# Mutating a minibinder against the bacterial isomerase HisA

The target was a bacterial 1-(5-phosphoribosyl)-5-[(5-phosphoribosylamino)methylideneamino] imidazole-4-carboxamide isomerase, or HisA.

Target sequence: MQILPAIDLKDHKVVRLSQGKMGTAKIYSEDILLVAKRWVDAGATRLHLVDLNGAFEGKPVHFDEVKKLLHSFPSVQFEIGGGIRSIETIKKYFQTGVHFCILGTVALKNPELLKEAVSLFPSKIILGVDAKAGMVATEGWDEVSRLKATSLAKKCESLSLESIIFTDVAKDGMMQGMSLNSIEEMAKASAIPIIASGGFTSLEDIKALKKIKNVKGVIAGKALYEGLVDLKEAIALSA

Starting minibinder sequence: DDRRERLRRRYEDLFRAFRRALYRDLDRLLDEFRRELRRARDRDERRRLIEEYIDRVFREYRIQKYLFYRELFF

Predicted complex (target, then binder):
């Protein structure tokens, strides 16, 4: 099982909204290459990139930063999402040497694009699925559909997707850790490997995920940026 | 009870972080808009800059809202 450190790109920096001490909130903003180096030096071999500006503009904003990352860390795999809404954009990313393109909401709104992308780039397209209580959600969980995430996974099973990144939030939305039952249901729903996302905060989460067949990795954000988990130790445990 | 009070304090802390992040970025956008507006050469360019600035403000809010929800949920 792989640990995938997350790197959220906004305005040419790595960003996170961090919870601080009582009455003090923190805005994490650091240099992109410095953050990537930290995770690569700890042993990460695949990094999860999100172009937050691109996601809401509908086109890549951090294309040059992705190129710099690939140049600086040639032995590391990179997956990129955010603002990927055309075959032209997918082709441009793959020409940089990026390893995987993530299609999220666009895949739901344009199934023909998803089919074409996978046909042209078998095993290099990742489907990003956000859910709330197992139901597919969009607009940052503002809109919840009547489509079960497991049903969507089954519908896509014949496509040569590299993986499905699955992020599920419990109905009440409280800080209750990973939605392990929901992850297990997704892992059983199709042969497509699952990358678990959301709620990873401890080494115990790794132990739990390793018991679930068809989970190939976990995205690590909060746990790393807030120092809840040592990445080198997490990678060793996940092997 | 104590659980509800802890959750309320968490919401308030995260919302304060959201507001601080949003206001900082909106101030940057305003400064950029002011510089671009000074260099505008005609009425049509000014109109385009204003419309673009408004669009950027709404996109900034949506990004910060997404970050807030993600931190709240995870």
């Amino acid at each position: 099982m792989q640990i995938l450190p997350a790197i959220d790109l906004k305005d040419h920096k790595v960003v996170r909204l961090s919870q601080g001490k009582m009455g003090t909130a923190k805005i994490y903003s650091e240099d992109i290459l410095l953050v990537a180096k930290r995770w690569v030096d700890a042993g990460a071999t695949r990094l999860h990139l999100v172009d937050l500006n691109g996601a809401f503009e509908g086109k890549p904003v951090h294309f040059d930063e992705v190129k710099k990352l690939l140049h600086s860390f040639p032995s590391v795999q990179f997956e990129i999402g955010g603002g990927i809404r055309s075959i032209e954009t997918i082709k441009k990313y793959f020409q940089t040497g990026v390893h995987f393109c993530i299609l999220g909401t666009v895949a739901l709104k344009n199934p023909e694009l998803l089919k074409e992308a996978v046909s042209l780039f078998p095993s290099k397209i990742i489907l990003g699925v956000d859910a709330k209580a197992g139901m597919v959600a969009t607009e940052g969980w503002d809109e919840v559909s009547r489509l079960k995430a497991t049903s969507l996974a089954k519908k896509c099973e014949s496509l040569s997707l590299e993986s499905i990144i699955f992020t599920d939030v419990a109905k009440d939305g409280m800080m209750q850790g990973m939605s392990l039952n929901s992850i297990e249901e997704m892992a059983k729903a199709s042969a497509i490997p699952i990358i678990a996302s959301g709620g990873f905060t401890s080494l115990e989460d790794i132990k739990a995920l390793k018991k679930i067949k068809n989970v190939k990795g976990v995205i690590a954000g909060k746990a790393l940026y807030e120092g809840l988990v040592d990445l080198k130790e997490a990678i060793a445990l996940s092997a | 009870d104590d659980r509800r009070e802890r959750l309320r304090r968490r919401y308030e802390d995260l919302f304060r972080a959201f507001r601080r992040a949003l206001y900082r970025d909106l101030d940057r956008l305003l400064d950029e808009f002011r510089r671009e507006l000074r260099r505008a050469r005609d009425r049509d360019e000014r109109r385009r800059l204003i419309e673009e600035y408004i669009d950027r403000v709404f996109r900034e809010y949506r990004i910060q809202k997404y970050l807030f929800y993600r931190e709240l949920f995870f």

All structures and changes in binding described here were predicted by a computational model, and none was measured in the lab.

## 1. L29Y and Y69K

In the starting binder, L29 on helix 1 had no steady partner, and Y69 on helix 2 only grazed target G140 and D142. The modelled interface improved, and this mutant became the parent.

Y29 hydrogen-bonded to target K10 and D11, while K69 formed a salt bridge with target D142 and a hydrogen bond to the G140 backbone. These new polar contacts probably outweighed the loss of the bridge from binder R62 to target E139, though the two mutations' contributions could not be separated.

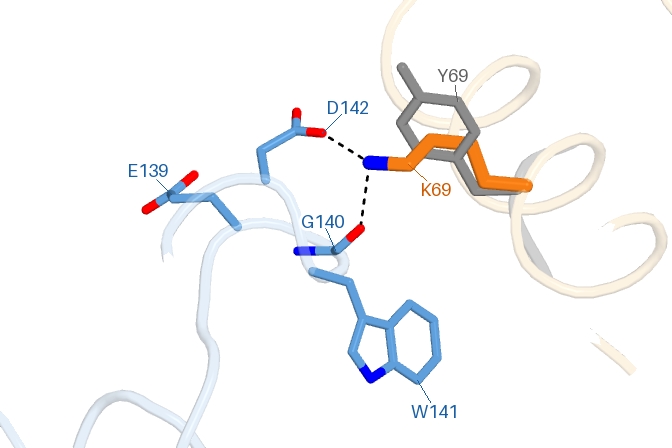
Y69K beside target E139, G140 and D142, with the old side chain gray, the new one orange and target residues blue. Each close-up shows one of several predicted models, with close polar atoms joined by dashes; the text goes by what most predictions agree on, which may be fewer bonds.

## 2. E60K, L72A and F73I

Binder E60 formed a salt bridge with target K10, L72 brushed target M174, and F73 lay against target W141, V169 and G173. The mutant ranked far worse, and the parent was kept.

The binder could not be placed with confidence, so there were no new contacts to interpret. A lysine facing target K10 may have been repelled, and the smaller side chains at 72 and 73 may have loosened the end of the helix.

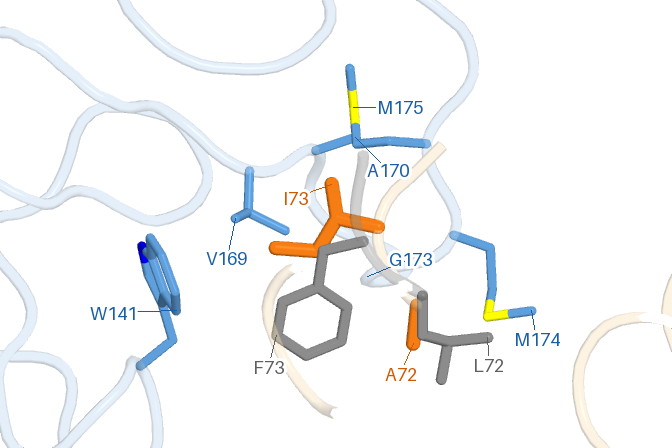
F73I and L72A overlaid on the parent's pose, near target W141, V169, G173 and M174.

## 3. R3Y, D25E and E71M

In the parent, R3 had no lasting contact, D25 paired with target K10, and E71 paired with target K222 while touching L17 and S18. The modelled interface deteriorated sharply, and the mutations were dropped.

Y3 found no partner, and M71 kept only the contact with target L17. E25 lost its bridge but stayed near the like-charged target D11, and binder Y29 lost its hydrogen bond to K10. Leaving both target lysines without these partners was a likely cause.

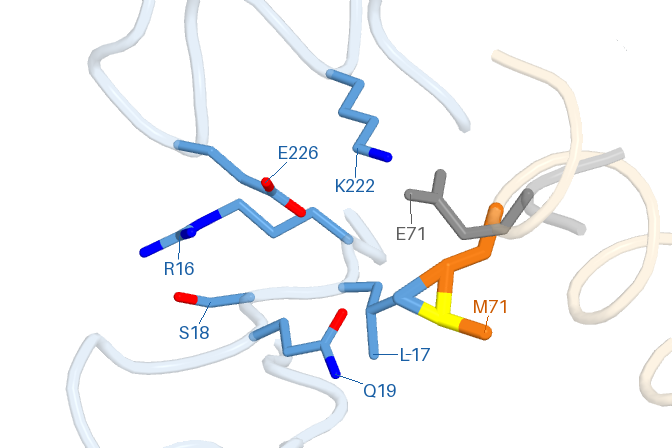
E71M among target R16, L17, S18 and K222.

## 4. A17R, A21L, R70Y and L72A

Binder A17 sat against target L17 and A25, and A21 against target I27. R70 bridged to target D8 and leaned on W141, while L72 skimmed target M174. This combination ranked far worse and was set aside.

No reliable pose emerged. Larger residues in place of the alanines could have pushed helix 1 off the target, and tyrosine could not supply the charge that paired with D8.

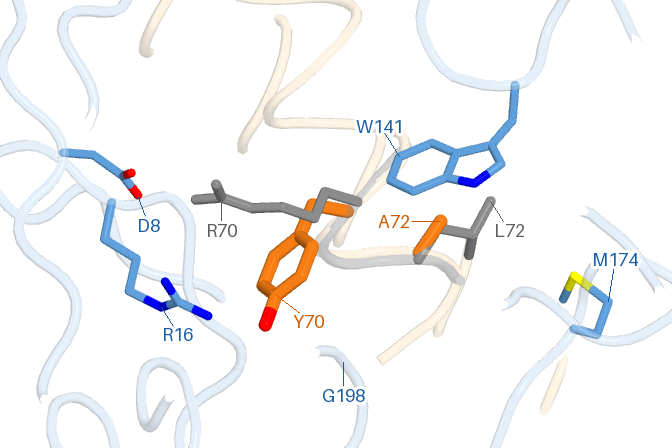
R70Y and L72A superposed on the parent's pose, with target D8, R16, W141 and M174.

## 5. L7F, E60S, R62K and F74T

Binder L7 barely reached target M174 and Q176, E60 paired with target K10 close to the acidic D11, and R62 rested on target F56. The terminal F74 lay among target W141, T167 to V169, G198 and G199. The mutant ranked better, and all four mutations passed into the new parent.

F7 packed against target M174, S60 hydrogen-bonded to K10, K62 stayed on F56, and T74 touched just W141 and G198. Binder I63 and Q64 picked up contacts with target N53 and K10, respectively, although Y66 and F73 came away from target W141. Firmer packing at 7 and less negative charge near D11 may have helped, but no mutation was tested alone.

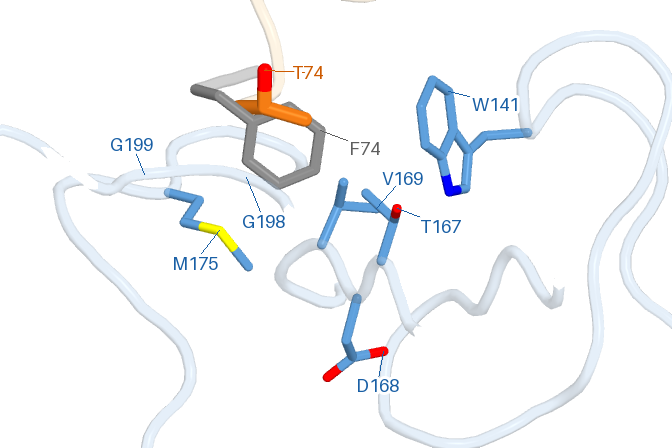
F74T beside target W141, T167, V169 and G198.

## 6. D13L and Q64W

Binder D13 touched target G23, and Q64 lay along target K10. The ranking was essentially unchanged, so the parent stayed.

L13 spread over target Q19, G23 and T24, and W64 over K10, V15 and L17, while binder K69 lost a hydrogen bond to the target E139 backbone. The contacts did not clearly explain why the extra packing brought no gain.

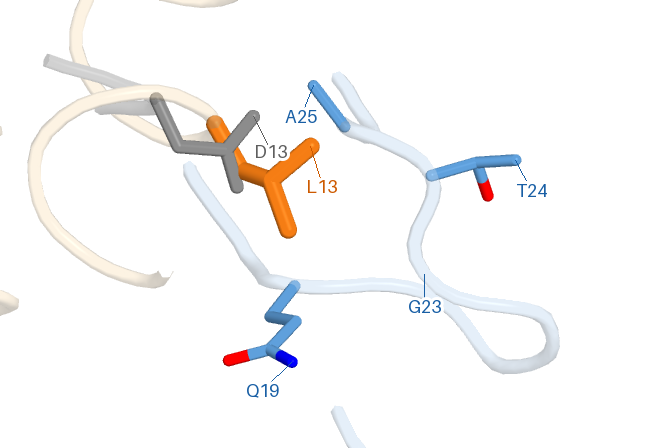
D13L next to target Q19, G23 and T24.

## 7. D13N and R70M

The parent's D13 rested on target G23, while R70 formed its salt bridge with target D8, beside W141 and the like-charged R16. The mutant ranked far worse and was discarded.

Its placement on the target was uncertain. Since position 13 had just accepted leucine, R70M was the stronger suspect: methionine offered a long, flexible chain but no charge to balance D8.

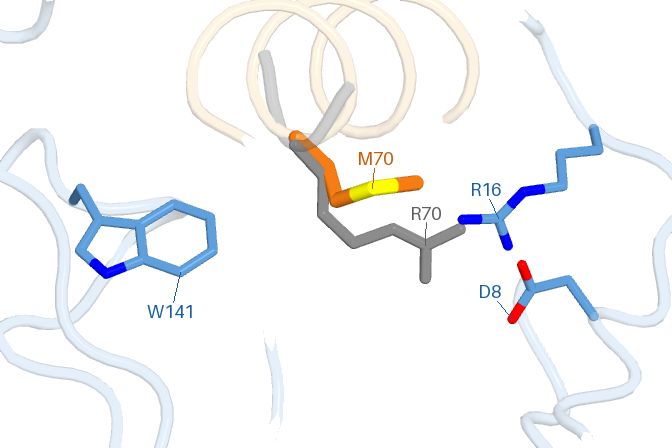
R70M overlaid on the parent's pose, near target D8, R16 and W141.

## 8. F18Y and I63Q

Binder F18 made glancing contact with target L17, whereas I63 nestled among target K10, L52, N53 and F56. The modelled interface deteriorated, and neither mutation was retained.

Y18 remained marginal. Q63 hydrogen-bonded to K10 and still touched L52 and F56, but lost N53. A polar amide was probably a poorer match than isoleucine for this largely hydrophobic patch.

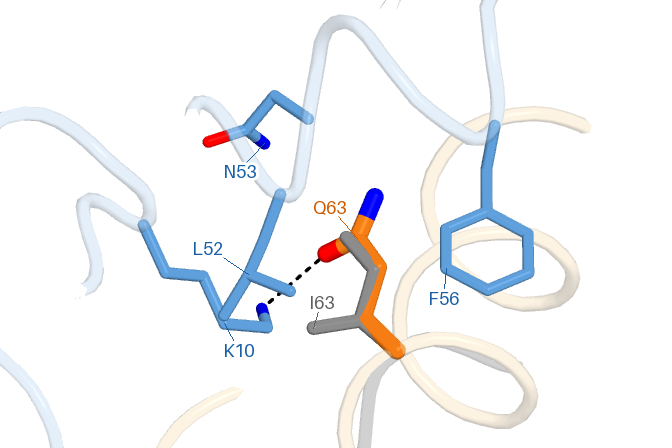
I63Q among target K10, L52, N53 and F56.

## 9. R10Y, D13L and I63W

Binder R10 touched target Q19, D13 touched target G23, and I63 occupied the patch around target L52 and F56. The result ranked far worse, leaving the parent in place.

The prediction gave no trustworthy arrangement of the chains. D13L had been tolerated earlier, which pointed toward the other mutations. Tryptophan may have been too bulky for the space at 63, though R10Y could also have contributed.

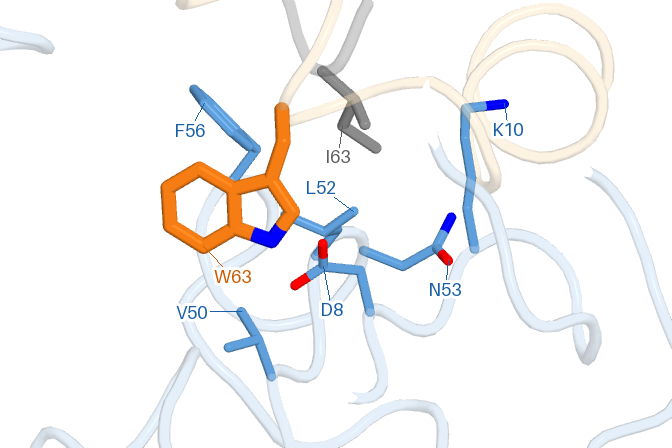
I63W superposed on the parent's pose, with target K10, L52, N53 and F56.

## 10. R4M, A17W and K62I

In the parent, R4 lay against target M174, A17 against target A25, and K62 against target F56. The modelled interface deteriorated greatly, and the mutant went no further.

M4 and I62 kept the same partners, whereas W17 traded A25 for target L17 and S18. Binder K69 also lost its bond to the target E139 backbone. The contacts did not readily account for so large a drop, but an indole in place of a methyl group may have disturbed the seating of helix 1.

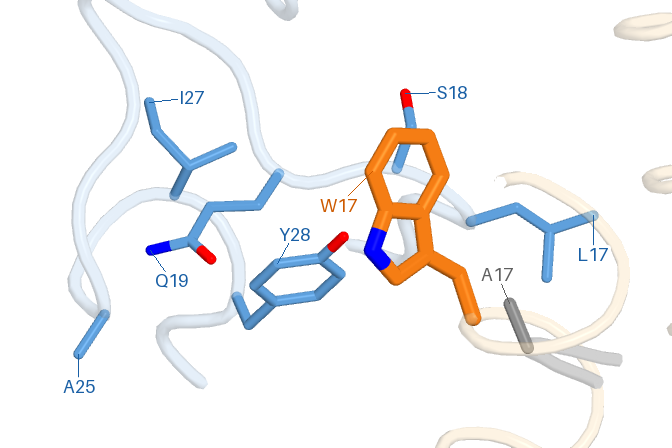
A17W near target L17, S18, A25 and I27.

## 11. R4Y, D13L, R20Y and D25G

Binder R4 and D13 touched target M174 and G23, respectively. R20 hydrogen-bonded to the target A25 backbone, and D25 paired with target K10. This mutant ranked far worse and was not kept.

Without a dependable pose, the cause stayed uncertain. The mutations removed side chains that tied helix 1 to the target through polar contacts, and glycine may also have destabilized the helix itself.

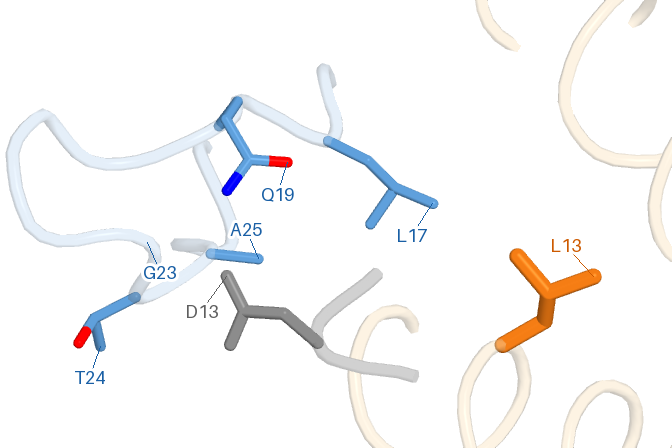
D13L overlaid on the parent's pose, beside target Q19, G23, T24 and A25.

## 12. D25Y, R28Y and Y66I

Binder D25 and R28 formed complementary salt bridges with target K10 and D11, and Y66 covered target L52 and F56. The parent was retained, as the mutant ranked far worse.

The binder found no convincing position. Tyrosines at 25 and 28 could not reproduce the charge pairing, and isoleucine at 66 may have covered the hydrophobic patch less well than a ring.

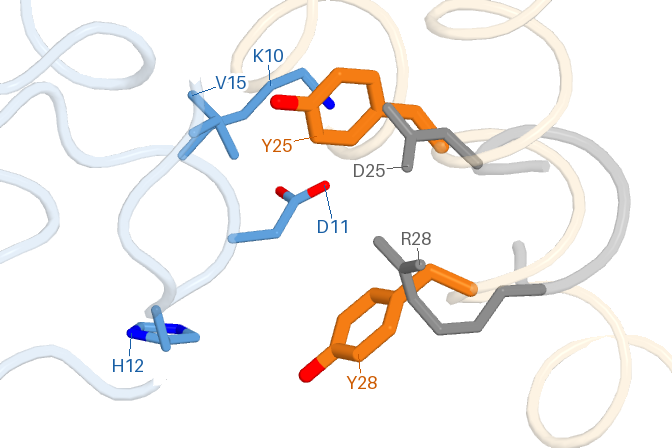
R28Y and D25Y superposed on the parent's pose, near target K10 and D11.

## 13. D13R and K69F

Binder D13 touched target G23, while K69 bridged to target D142 and hydrogen-bonded to the backbone of E139 and G140. The modelled interface held about level, and the parent was unchanged.

R13 hydrogen-bonded to target Q19 and packed against G23 and T24, whereas F69 had no stable partner. Either gains around helix 1 offset the loss, or the K69 contacts mattered less than they appeared to.

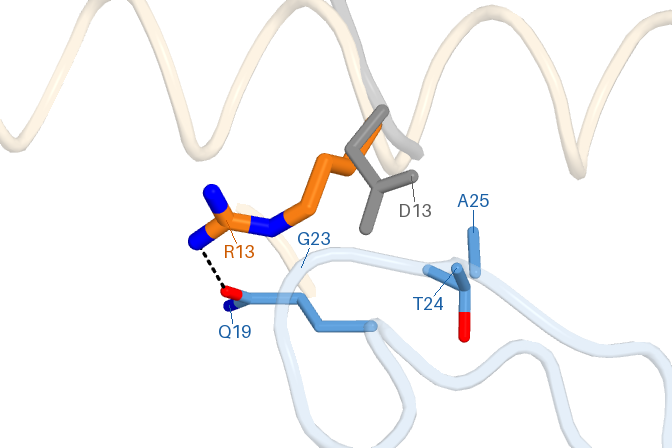
D13R beside target Q19, G23 and T24.

## 14. F18R, L67I and R70K

The parent's F18 grazed target L17, L67 packed against target L17 and L52, and R70 engaged target D8 and W141. The mutant ranked far worse and was dropped.

No pose was secure enough to read. Lysine preserved the charge at 70 but may have lacked arginine's reach and hydrogen-bonding geometry. A new charge at 18 or a β-branched residue at 67 could equally have upset the packing.

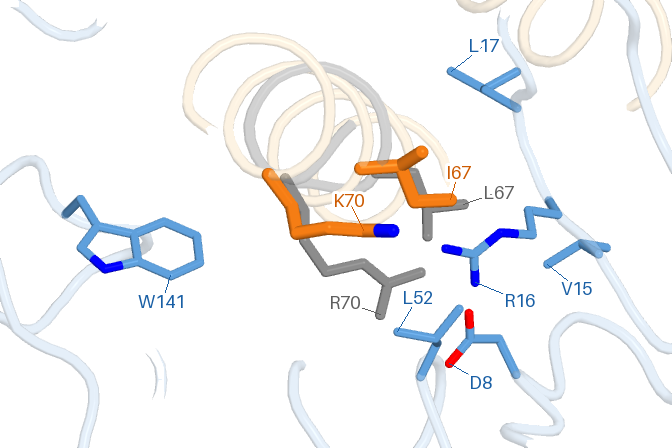
R70K and L67I overlaid on the parent's pose, with target D8, L17, L52 and W141.

## 15. D13Y, Y29M, L67T and F68Y

Binder D13 touched target G23, and Y29 hydrogen-bonded to target K10 and D11. L67 lay against target L17 and L52, with F68 just reaching L17. Together these mutations ranked far worse, and none was carried forward.

The binding mode was unresolved. Methionine lacked the hydroxyl of Y29, and threonine at 67 offered a smaller, more polar surface to the target's leucines, so either could have been costly.

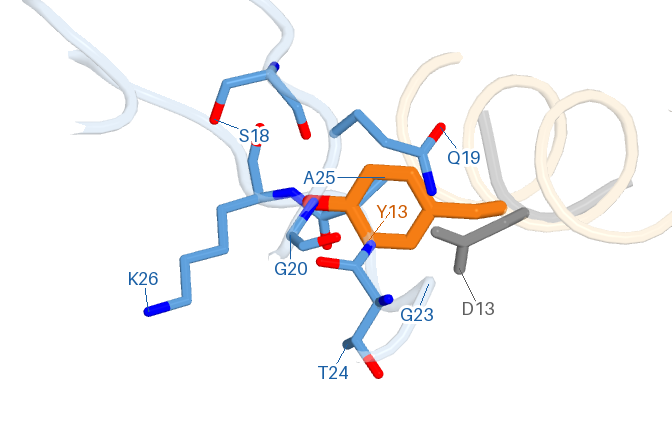
D13Y superposed on the parent's pose, near target Q19, G23, T24 and A25.

## 16. R10E, D13T, R28N and T74W

Binder R10 and D13 touched target Q19 and G23, respectively. R28 paired with target D11, and T74 sat against target W141 and G198. The modelled interface deteriorated, so the parent stood.

E10 stayed on Q19, T13 shifted to target T24 and A25, and W74 added target T167 and V169. However, N28 made no steady contact, and binder E71 lost a salt bridge with target R16. The added packing apparently failed to make up for the lost charge pairs.

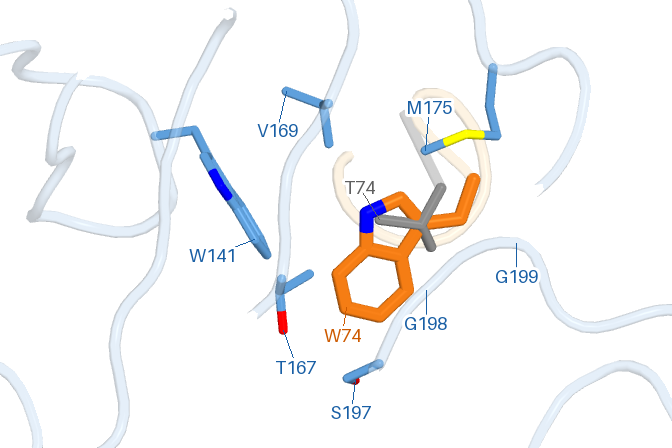
T74W among target W141, T167, V169 and G198.

## 17. A21G, Y29I, A40G and T74A

In the parent, A21 rested on target I27, Y29 bonded to target K10 and D11, and T74 touched target W141 and G198. A40, in a binder loop, had no steady target contact. The mutant ranked worse and was set aside.

G21 scarcely reached I27, I29 lost the tyrosine's contacts, and A74 kept only W141. Binder S60 and Q64 also let go of target K10. Thinner contact around that lysine was a plausible cause, perhaps compounded by the flexibility of the glycines.

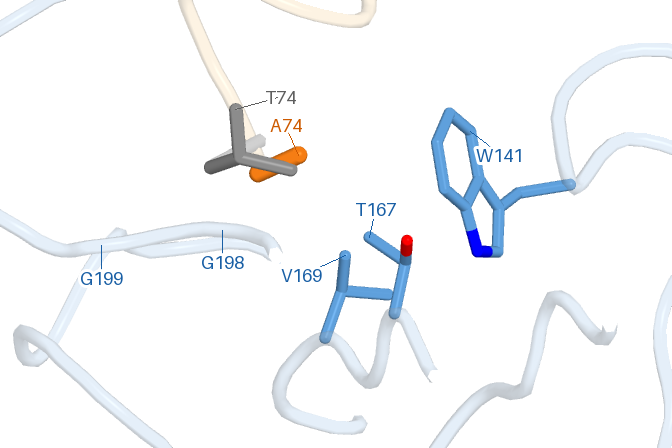
T74A beside target W141 and G198.

## 18. D55R, R59T and Q64W

Binder D55 had no regular partner on the target, R59 lay against target E57, and Q64 against target K10. The modelled interface improved, and all three mutations were kept.

R55 stayed clear of the target, T59 hydrogen-bonded to E57, and W64 packed against target K10, V15 and I27. Binder E71 exchanged its bridge to target R16 for a bond to the Q19 backbone, and binder S60 lost its bond to K10. Q64W had brought no gain alongside D13L, so the benefit may have come from T59 or from the combination.

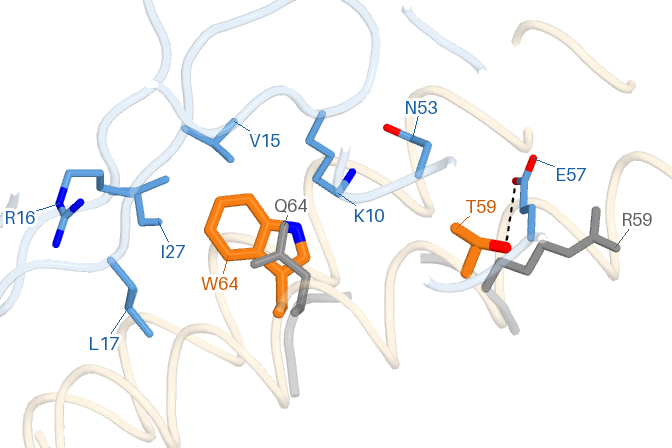
Q64W and R59T with target K10, V15, I27 and E57.

## The resulting design

Mutant 18 was the best overall, ranking far better than the start and giving a confidently predicted interface. It carried L7F, L29Y, D55R, R59T, E60S, R62K, Q64W, Y69K and F74T.

Final sequence: DDRRERFRRRYEDLFRAFRRALYRDLDRYLDEFRRELRRARDRDERRRLIEEYIRRVFTSYKIWKYLFKRELFT

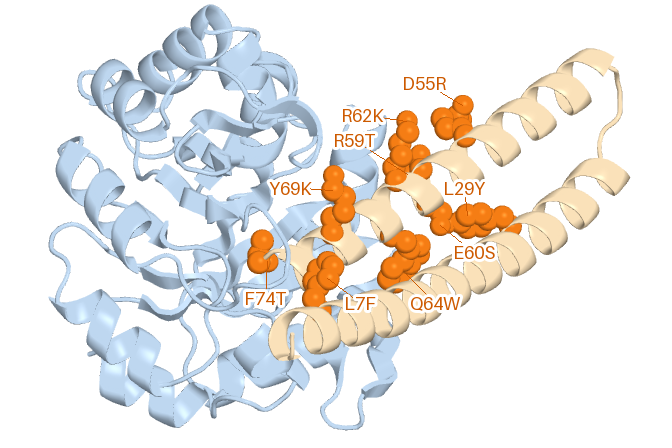
The whole final complex, with the target pale blue, the binder pale orange and side chains that differ from the start as orange spheres.

## What the predictions favored

Because mutations always came in groups, preferences at single positions remained inferences. The predictions favored a binder that matched the target's charges: arginine at 70 for target D8, glutamate at 71 for target K222, and D25, R28 and the Y29 hydroxyl for target K10 and D11. Every mutant that replaced one of these ranked worse, even those with the conservative D25E or R70K.

Hydrophobic packing on target L52 and F56 came from helix 2, with medium-sized aliphatic residues favored at 63 and 67 and an aromatic ring at 66. On helix 1, alanines at 17 and 21 appeared to allow a close approach to target L17, A25 and I27. Around this core, improvements accompanied aromatic residues at 7 and 64 and small hydroxyl-bearing residues at 59, 60 and 74. Position 13 tolerated leucine or arginine, and lysine at 69 suited target D142 without appearing essential.

The predictions argued against bulk at binder positions 17 and 21, glycine in the contact face of helix 1, a positive charge at 60, polar residues at 63 and 67, and tryptophan at 63. Above all, they disfavored giving up the charge pairs made by binder positions 25, 28 and 70.